# Substitutions in a minibinder against a Nudix hydrolase domain-containing protein

The target was a Nudix hydrolase domain-containing protein from Actinomycetota.

Target sequence: MNEHGRAAALRQGALRSFGRLPKPLSRLVTRVVSPSWMAGAVALIEWDGRWLMVDPVYREGWTLPGGLLDRGETPAEAIKREFVEELGIDLDVHGVQPWVLMDSAMRRIDVVFHATIAEDVDPSSITIRTPELVAVGWFSPDDLPQTDQEAGDVISLIKQVRAGGSGLLVR

Starting binder: MVTTEIVTLRELIEELKEFADPEDNDEFYDVVMKLAKIIRDLADEDDEVEVNIRPEDDGDDDDDDPDFIILIRFIN

The two are predicted to dock like this:
Amino acid sequence: MNEHGRAAALRQGALRSFGRLPKPLSRLVTRVVSPSWMAGAVALIEWDGRWLMVDPVYREGWTLPGGLLDRGETPAEAIKREFVEELGIDLDVHGVQPWVLMDSAMRRIDVVFHATIAEDVDPSSITIRTPELVAVGWFSPDDLPQTDQEAGDVISLIKQVRAGGSGLLVR
Amino acid sequence: MVTTEIVTLRELIEELKEFADPEDNDEFYDVVMKLAKIIRDLADEDDEVEVNIRPEDDGDDDDDDPDFIILIRFIN
Repeated sequence: MNEHGRAAALRQGALRSFGRLPKPLSRLVTRVVSPSWMAGAVALIEWDGRWLMVDPVYREGWTLPGGLLDRGETPAEAIKREFVEELGIDLDVHGVQPWVLMDSAMRRIDVVFHATIAEDVDPSSITIRTPELVAVGWFSPDDLPQTDQEAGDVISLIKQVRAGGSGLLVR
Repeated sequence: MVTTEIVTLRELIEELKEFADPEDNDEFYDVVMKLAKIIRDLADEDDEVEVNIRPEDDGDDDDDDPDFIILIRFIN
């Protein structure tokens, strides 16, 4: 089989597989030279009905605290490291059942931990420990600060899952 | 539209691998393997997961790149 016939046969196989996956996954196949995917961990922390949010210098708005996984790091290790580095907090995510979000537009996989701060930590005393953040604060989910589109999409998804109780997505 | 299915983690990974051929599509294979690695850190392959797929097409986006968000929730 020459090189042209082999390539055509393989593209035909990929097209058949697209029929079994949602339309957006078929676009990943056509982006064979697209950038690599990234993996991150973020945390939803609640206190007194409010969410902990940060305002990073590199984004156009507030977001949930977190960051990308380092090489060889588990998501739990990453979120704990990020909280120490950014906020000086030793976050305990043991036994937390996270959500895993895959966002093809950003080519990013995020593990979202719904966790709590240790009771001996005063939530009002949390401060920024890195120049990469402009601010940190607690906000009601009904009156959140301005977010960029990526953070807004993640937050909207979390609200839908929590409202459904079973984790179902609803549009 | 949101599509919701309940499968085992093994079934989810096997379905994604059937679509990904490392000899012809390295980028998609890398996505599948990265997802599998992350999930194995979180759960056993026999655990059931709820897979929710929401396309990012809001109806007035003329970009040919509306994408998707997949939420995987562990039922165990």

All structures and effects on binding described here were computed, not measured.

## The binder's strands

Round 1 placed aspartate in place of Glu50 and histidine in place of Phe68, on the binder's second and third strands. The starting design, which served as the parent, had no reliable placement on the target and so no assignable contacts. The modelled interaction got weaker, with no settled pose to explain why.

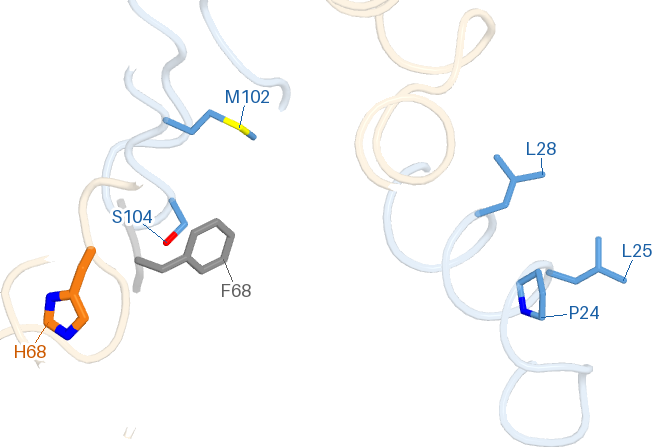
Histidine (new, orange) in place of Phe68 (old, gray), with target Leu25, Met102 and Ser104 in blue. Only one of the repeated predictions is pictured each time, with dashes for its possible hydrogen bonds; some don't hold up in repeat predictions, and the text doesn't count them.

Round 2 combined asparagine in place of loop residue Asp64 with isoleucine in place of Leu71 and methionine in place of Ile72 on the third strand. The set was predicted to diminish binding. Both strand positions had stayed hydrophobic, and the cause was unclear.

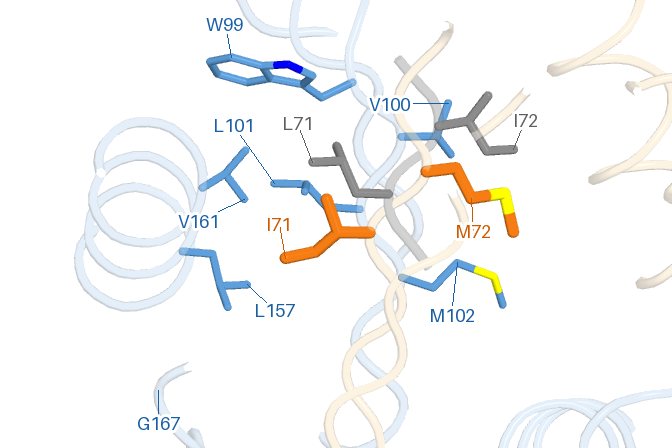
Isoleucine in place of Leu71 and methionine in place of Ile72, with target Trp99, Val100 and Leu101.

Round 3 tested aspartate in place of Glu18 (first helix), glutamate in place of Arg54 (second strand) and leucine in place of Ile70 (third strand). Predicted binding was about the same, and the pose remained uncertain.

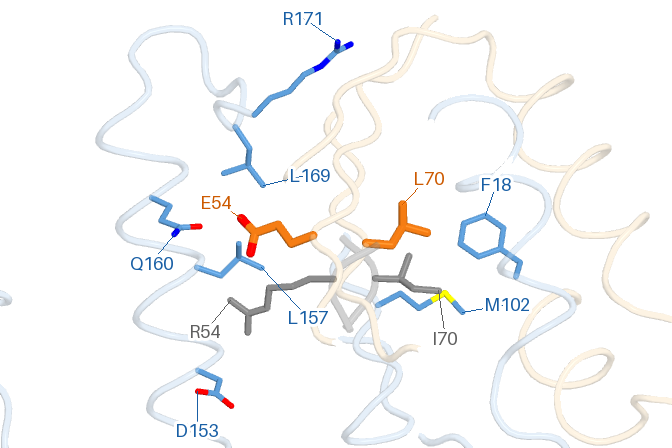
Leucine in place of Ile70 and glutamate in place of Arg54, with target Met102, Leu169 and Arg171.

## The second helix, loops and strands

Round 4 put valine in place of Leu42, on the second helix. This was predicted to be harmless but offered no gain and was not kept. Val42 rested against target Pro98, a nonpolar contact that apparently counted for little alone.

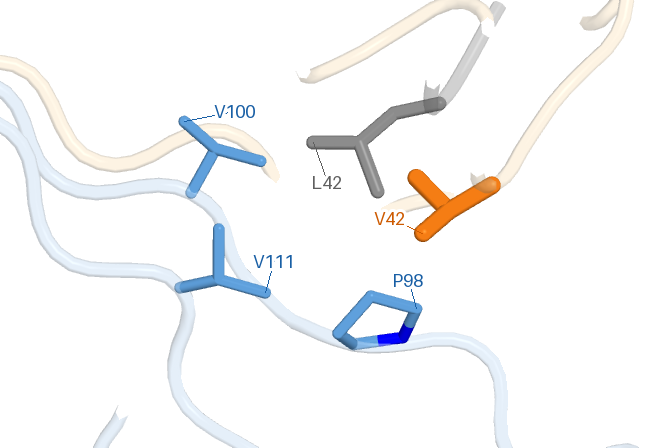
Valine in place of Leu42, with target Pro98, Val100 and Val111.

Round 5 introduced phenylalanine in place of loop residue Asn25 and alanine in place of Phe28 on the second helix. The modelled interaction was essentially unchanged, and relocating the aromatic ring left the binder's placement unresolved.

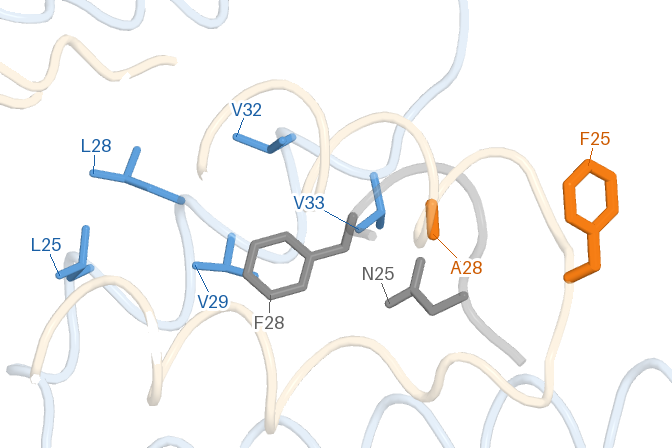
Alanine in place of Phe28 and phenylalanine in place of Asn25, with target Leu25, Val29 and Val32.

Round 6 used valine in place of Arg54, leucine in place of loop residue Asp67 and lysine in place of Ile70. By the model, this variant was less likely to bind. No dependable contacts emerged to show which change in charge mattered, if any.

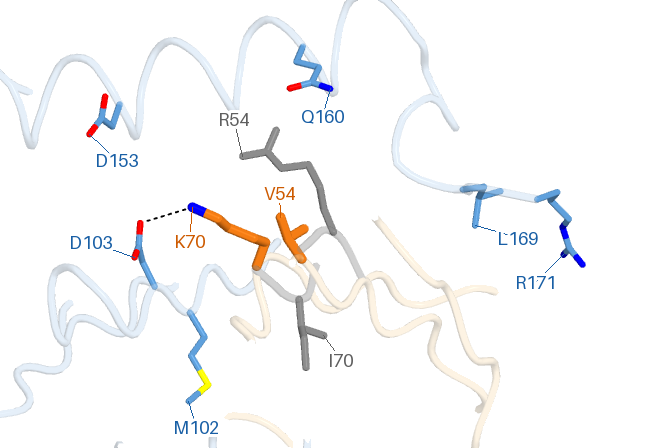
Lysine in place of Ile70 and valine in place of Arg54, with target Met102, Asp103 and Leu169.

Round 7 brought glutamate in place of Phe28 and, in the acidic loop, aspartate in place of Glu56 and glutamine in place of Asp65. Predicted binding hardly moved, and there was still no definite pose.

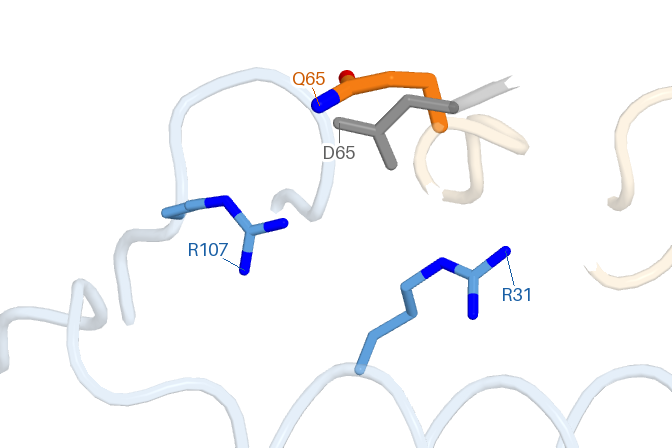
Glutamine in place of Asp65, with target Arg31 and Arg107 and the parent overlaid on the new pose.

Round 8 tried tyrosine in place of Leu71 on the third strand. The substitution was predicted to be harmful. Both variants lacking this leucine had now fared poorly, which suggested a preference for it, though no reliable structure supported that inference.

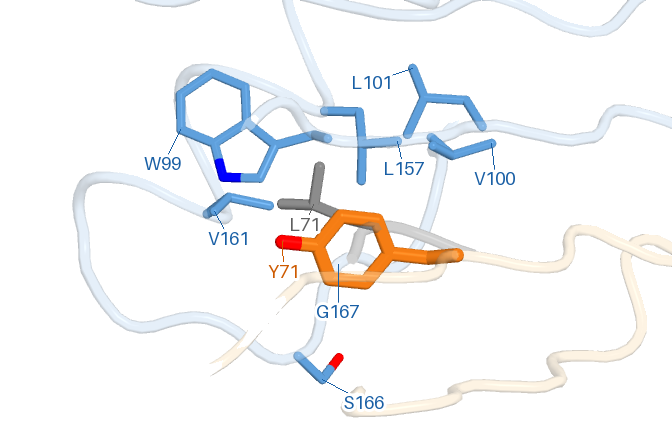
Tyrosine in place of Leu71, with target Trp99, Leu101 and Val161.

Round 9 paired methionine in place of Ile38, on the second helix, with phenylalanine in place of Ile69, on the third strand. The modelled interaction weakened, for reasons the uncertain pose could not reveal.

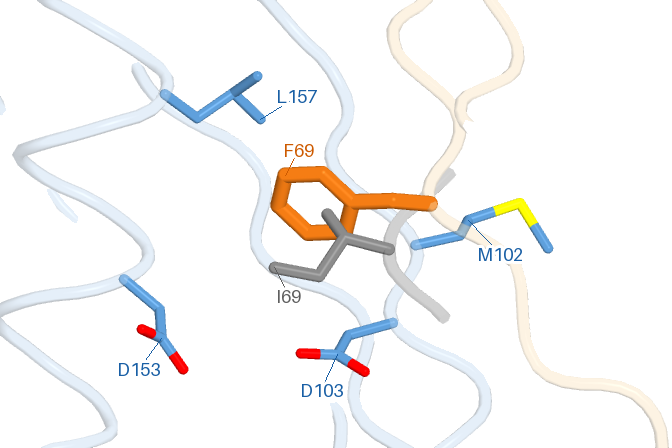
Phenylalanine in place of Ile69, with target Met102, Asp103 and Leu157.

Round 10, again from the starting design, put aspartate in place of Glu27 on the second helix and lysine in place of Ile53 on the second strand. The pair was predicted to boost binding, and the variant became the parent. In a now defined pose, Asp27 formed a salt bridge with target Arg107, while Lys53 made no consistent contact. The shorter acid may have positioned its charge well, but neither substitution was tested alone.

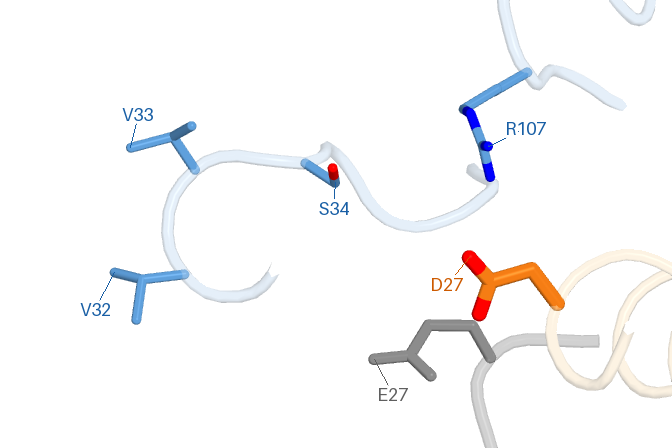
Aspartate in place of Glu27, with target Val33, Ser34 and Arg107.

## The helix face near target Trp37

Round 11 placed glycine in place of Val31, a second-helix residue that lay against target Trp37 and Ile109. The modelled interface improved, and the glycine was kept.

Gly31 only grazed target Trp37, Met102 and Ile109, but the pose shifted. Binder Asp27 gained hydrogen bonds to target Trp37, including through backbone, and packed against target Arg107. Binder Val2, Phe68 and Phe74 lost contact with target Leu157, Met102 and Val100, respectively. Glycine usually destabilizes helices, but here removing the side chain probably let the helix settle more favorably beside the target's bulky tryptophan.

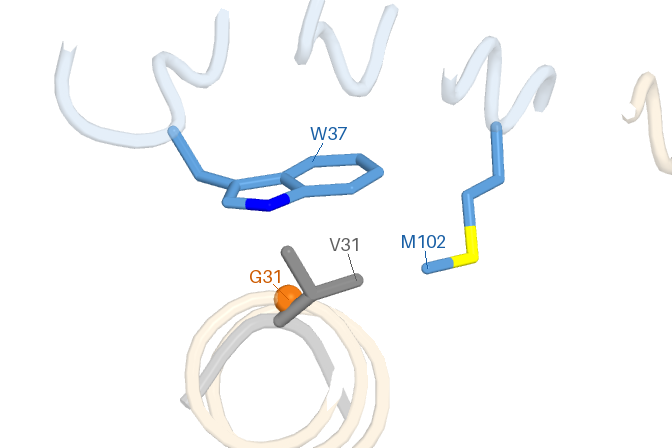
Glycine in place of Val31, with target Trp37 and Met102 and the parent overlaid on the new pose.

Round 12 introduced glutamine in place of Pro22 (first helix), proline in place of Asp26 (second helix) and tyrosine in place of Asp63 (loop). Of the old residues, only Asp26 had a steady partner, target Arg27. The modelled interaction got stronger, and all three substitutions were carried forward.

Pro26 touched target Thr30 as well as Arg27, while Gln22 and Tyr63 found no lasting partner. As the pose shifted, binder Lys34 hydrogen-bonded to the backbone of target Trp37 and binder Asp41 reached target Pro75, although binder Asp27 lost a hydrogen bond to target Trp37. Proline suits the start of a helix and offers a nonpolar ring, making it a plausible but unproven source of the gain.

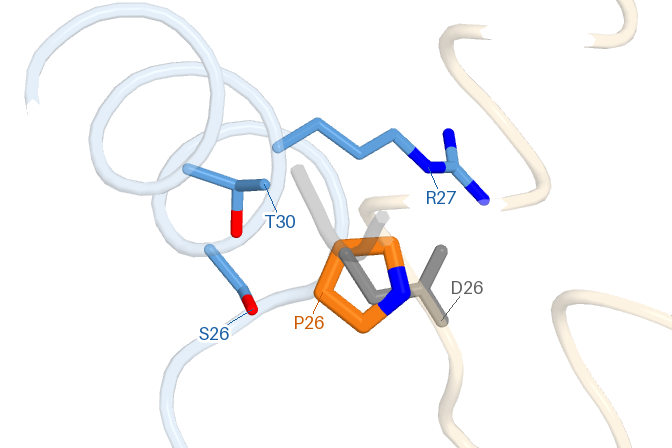
Proline in place of Asp26, with target Ser26, Arg27 and Thr30 and the parent overlaid on the new pose.

Round 13 tested isoleucine in place of Val2 near the amino terminus, glutamate in place of Lys34 on the second helix and arginine in place of Lys53. Val2 had contacted target Leu168, which Lys53 only brushed. Besides its hydrogen bond, Lys34 had lain against target Trp37, Met38 and Ile109. The set was predicted to be harmless, without benefit, and the parent was retained.

Glu34 kept only the contact with target Ile109, Ile2 skimmed target Gln160, and Arg53 had no steady partner. The charge and hydrogen bond of Lys34 thus seemed dispensable, unless the other substitutions compensated.

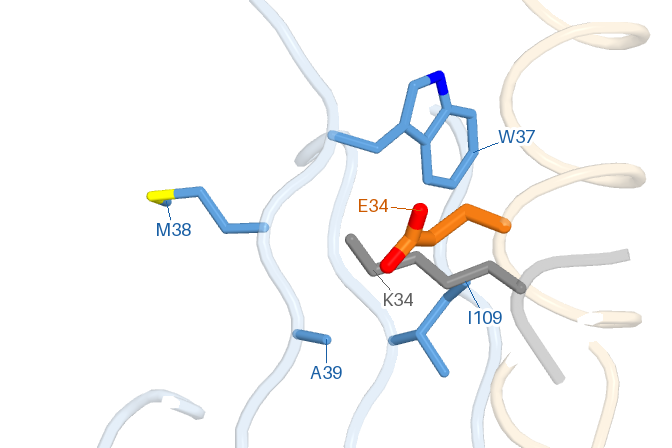
Glutamate in place of Lys34, with target Trp37, Met38 and Ile109.

## The helix and strands along the target's sheet

Round 14 combined aspartate in place of Gly31 with tyrosine in place of Ile72. Gly31 had lightly touched target Trp37, Met102 and Ile109, while Ile72 had packed against target Val100 and shared a backbone hydrogen bond with it. The modelled interface deteriorated sharply.

The binder took a different pose, with Asp31 against target Gly167 and Leu168 and Tyr72 lacking any stable contact. A charge facing a hydrophobic patch, a large ring disturbing the strand pairing, or both could have displaced it.

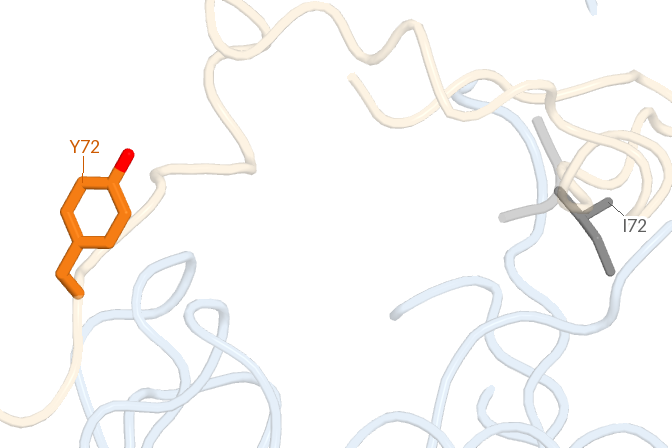
Tyrosine in place of Ile72, with the parent overlaid on the new pose and no target residue near enough to draw.

Round 15 put aspartate in place of Pro26, isoleucine in place of second-helix Leu35 and glutamate in place of Arg54. Pro26 had contacted target Arg27 and Thr30, Leu35 target Ile109, and Arg54 target Val170. By the model, the variant was far less likely to bind.

In the shifted pose, Asp26 had no steady partner, Ile35 met target Trp37, and Glu54 scarcely reached target Leu169. Binder Asp27 lost its salt bridge to target Arg107 and its backbone hydrogen bond to target Trp37, and binder Phe28 left target Met102. Losing the Asp27 anchor probably mattered, but no single substitution could be blamed, and earlier parents had accommodated Asp26.

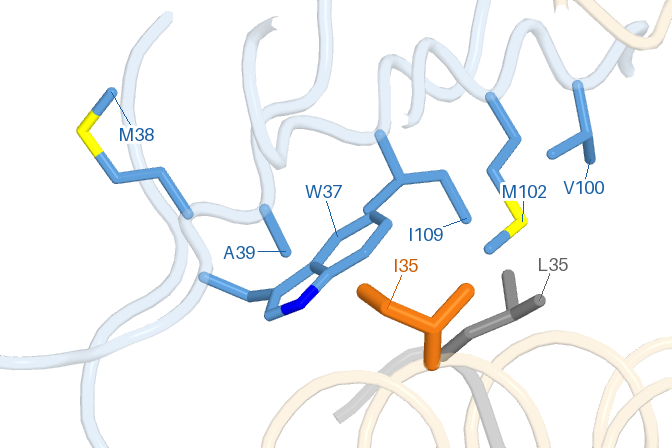
Isoleucine in place of Leu35, with target Trp37, Met102 and Ile109.

Round 16 used isoleucine in place of Phe28, leucine in place of Lys34 and threonine in place of second-strand Asn52. Phe28 had touched target Trp37, Met102 and Ser104, and Asn52 target Leu168. Lys34 had held its hydrogen bond and its packing against target Trp37, Met38 and Ile109. The combination was predicted to be helpful and was kept.

Ile28 made no consistent contact, Leu34 lay against target Trp37 and Ile109, and Thr52 stayed on target Leu168. Binder Asp27 regained its hydrogen bond to target Trp37, binder Phe68 returned to target Met102, and target Leu168 exchanged binder Val2 for Leu71. Leucine plausibly suited the nonpolar surroundings of position 34, and a smaller residue at 28 may have eased the fit, but these effects were not separated.

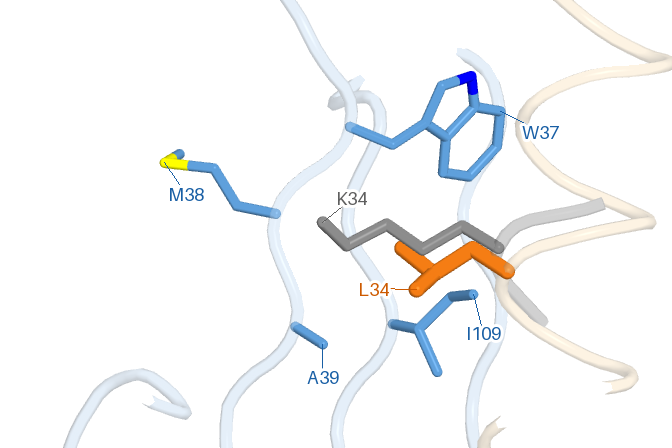
Leucine in place of Lys34, with target Trp37, Met38 and Ile109.

## The interface as a whole

The best design came from round 16 and also carried the substitutions of rounds 10, 11 and 12. Its interface was confidently modelled, and its predicted binding was far stronger than that of the starting design.

Final binder: MVTTEIVTLRELIEELKEFADQEDNPDIYDGVMLLAKIIRDLADEDDEVEVTKRPEDDGDDDYDDPDFIILIRFIN

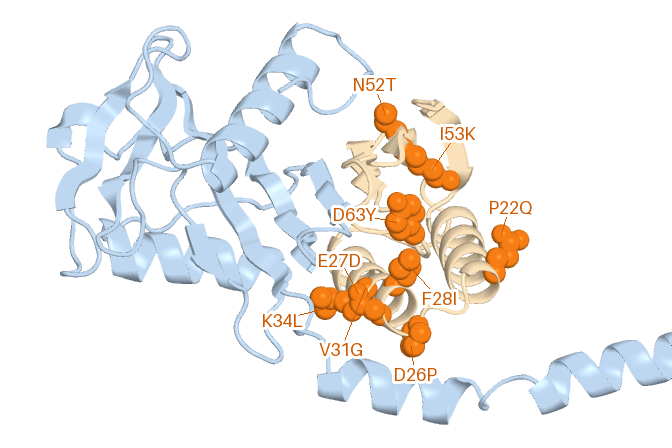
The final complex, with the target pale blue, the binder pale orange and side chains that differ from the start as orange spheres.

The predictions favored a binder that engaged the target with both a helix and a paired strand. On the helix, they favored aspartate at 27, bonded to target Arg107 and Trp37, and glycine at 31, the only substitution shown to help on its own. Leucines at 34 and 35 and isoleucine at 38 covered the hydrophobic patch around target Ile109. At one end of the helix, binder Pro26 met target Arg27 and Thr30, and binder Asp30 formed a salt bridge with target Arg31. At the other, binder Asp41 and Leu42 lay against target Pro75.

On the strand, the favored design kept hydrophobic Phe68, Ile70 and Ile72, whose backbones paired with target Ser104, Met102 and Val100, while binder Ile69 and Leu71 covered target Leu168. The predictions argued against valine at 31. Less certainly, because the substitutions came in groups, they argued against a charge at 31, a bulky aromatic ring at 72 and combinations that pulled binder Asp27 away from target Arg107.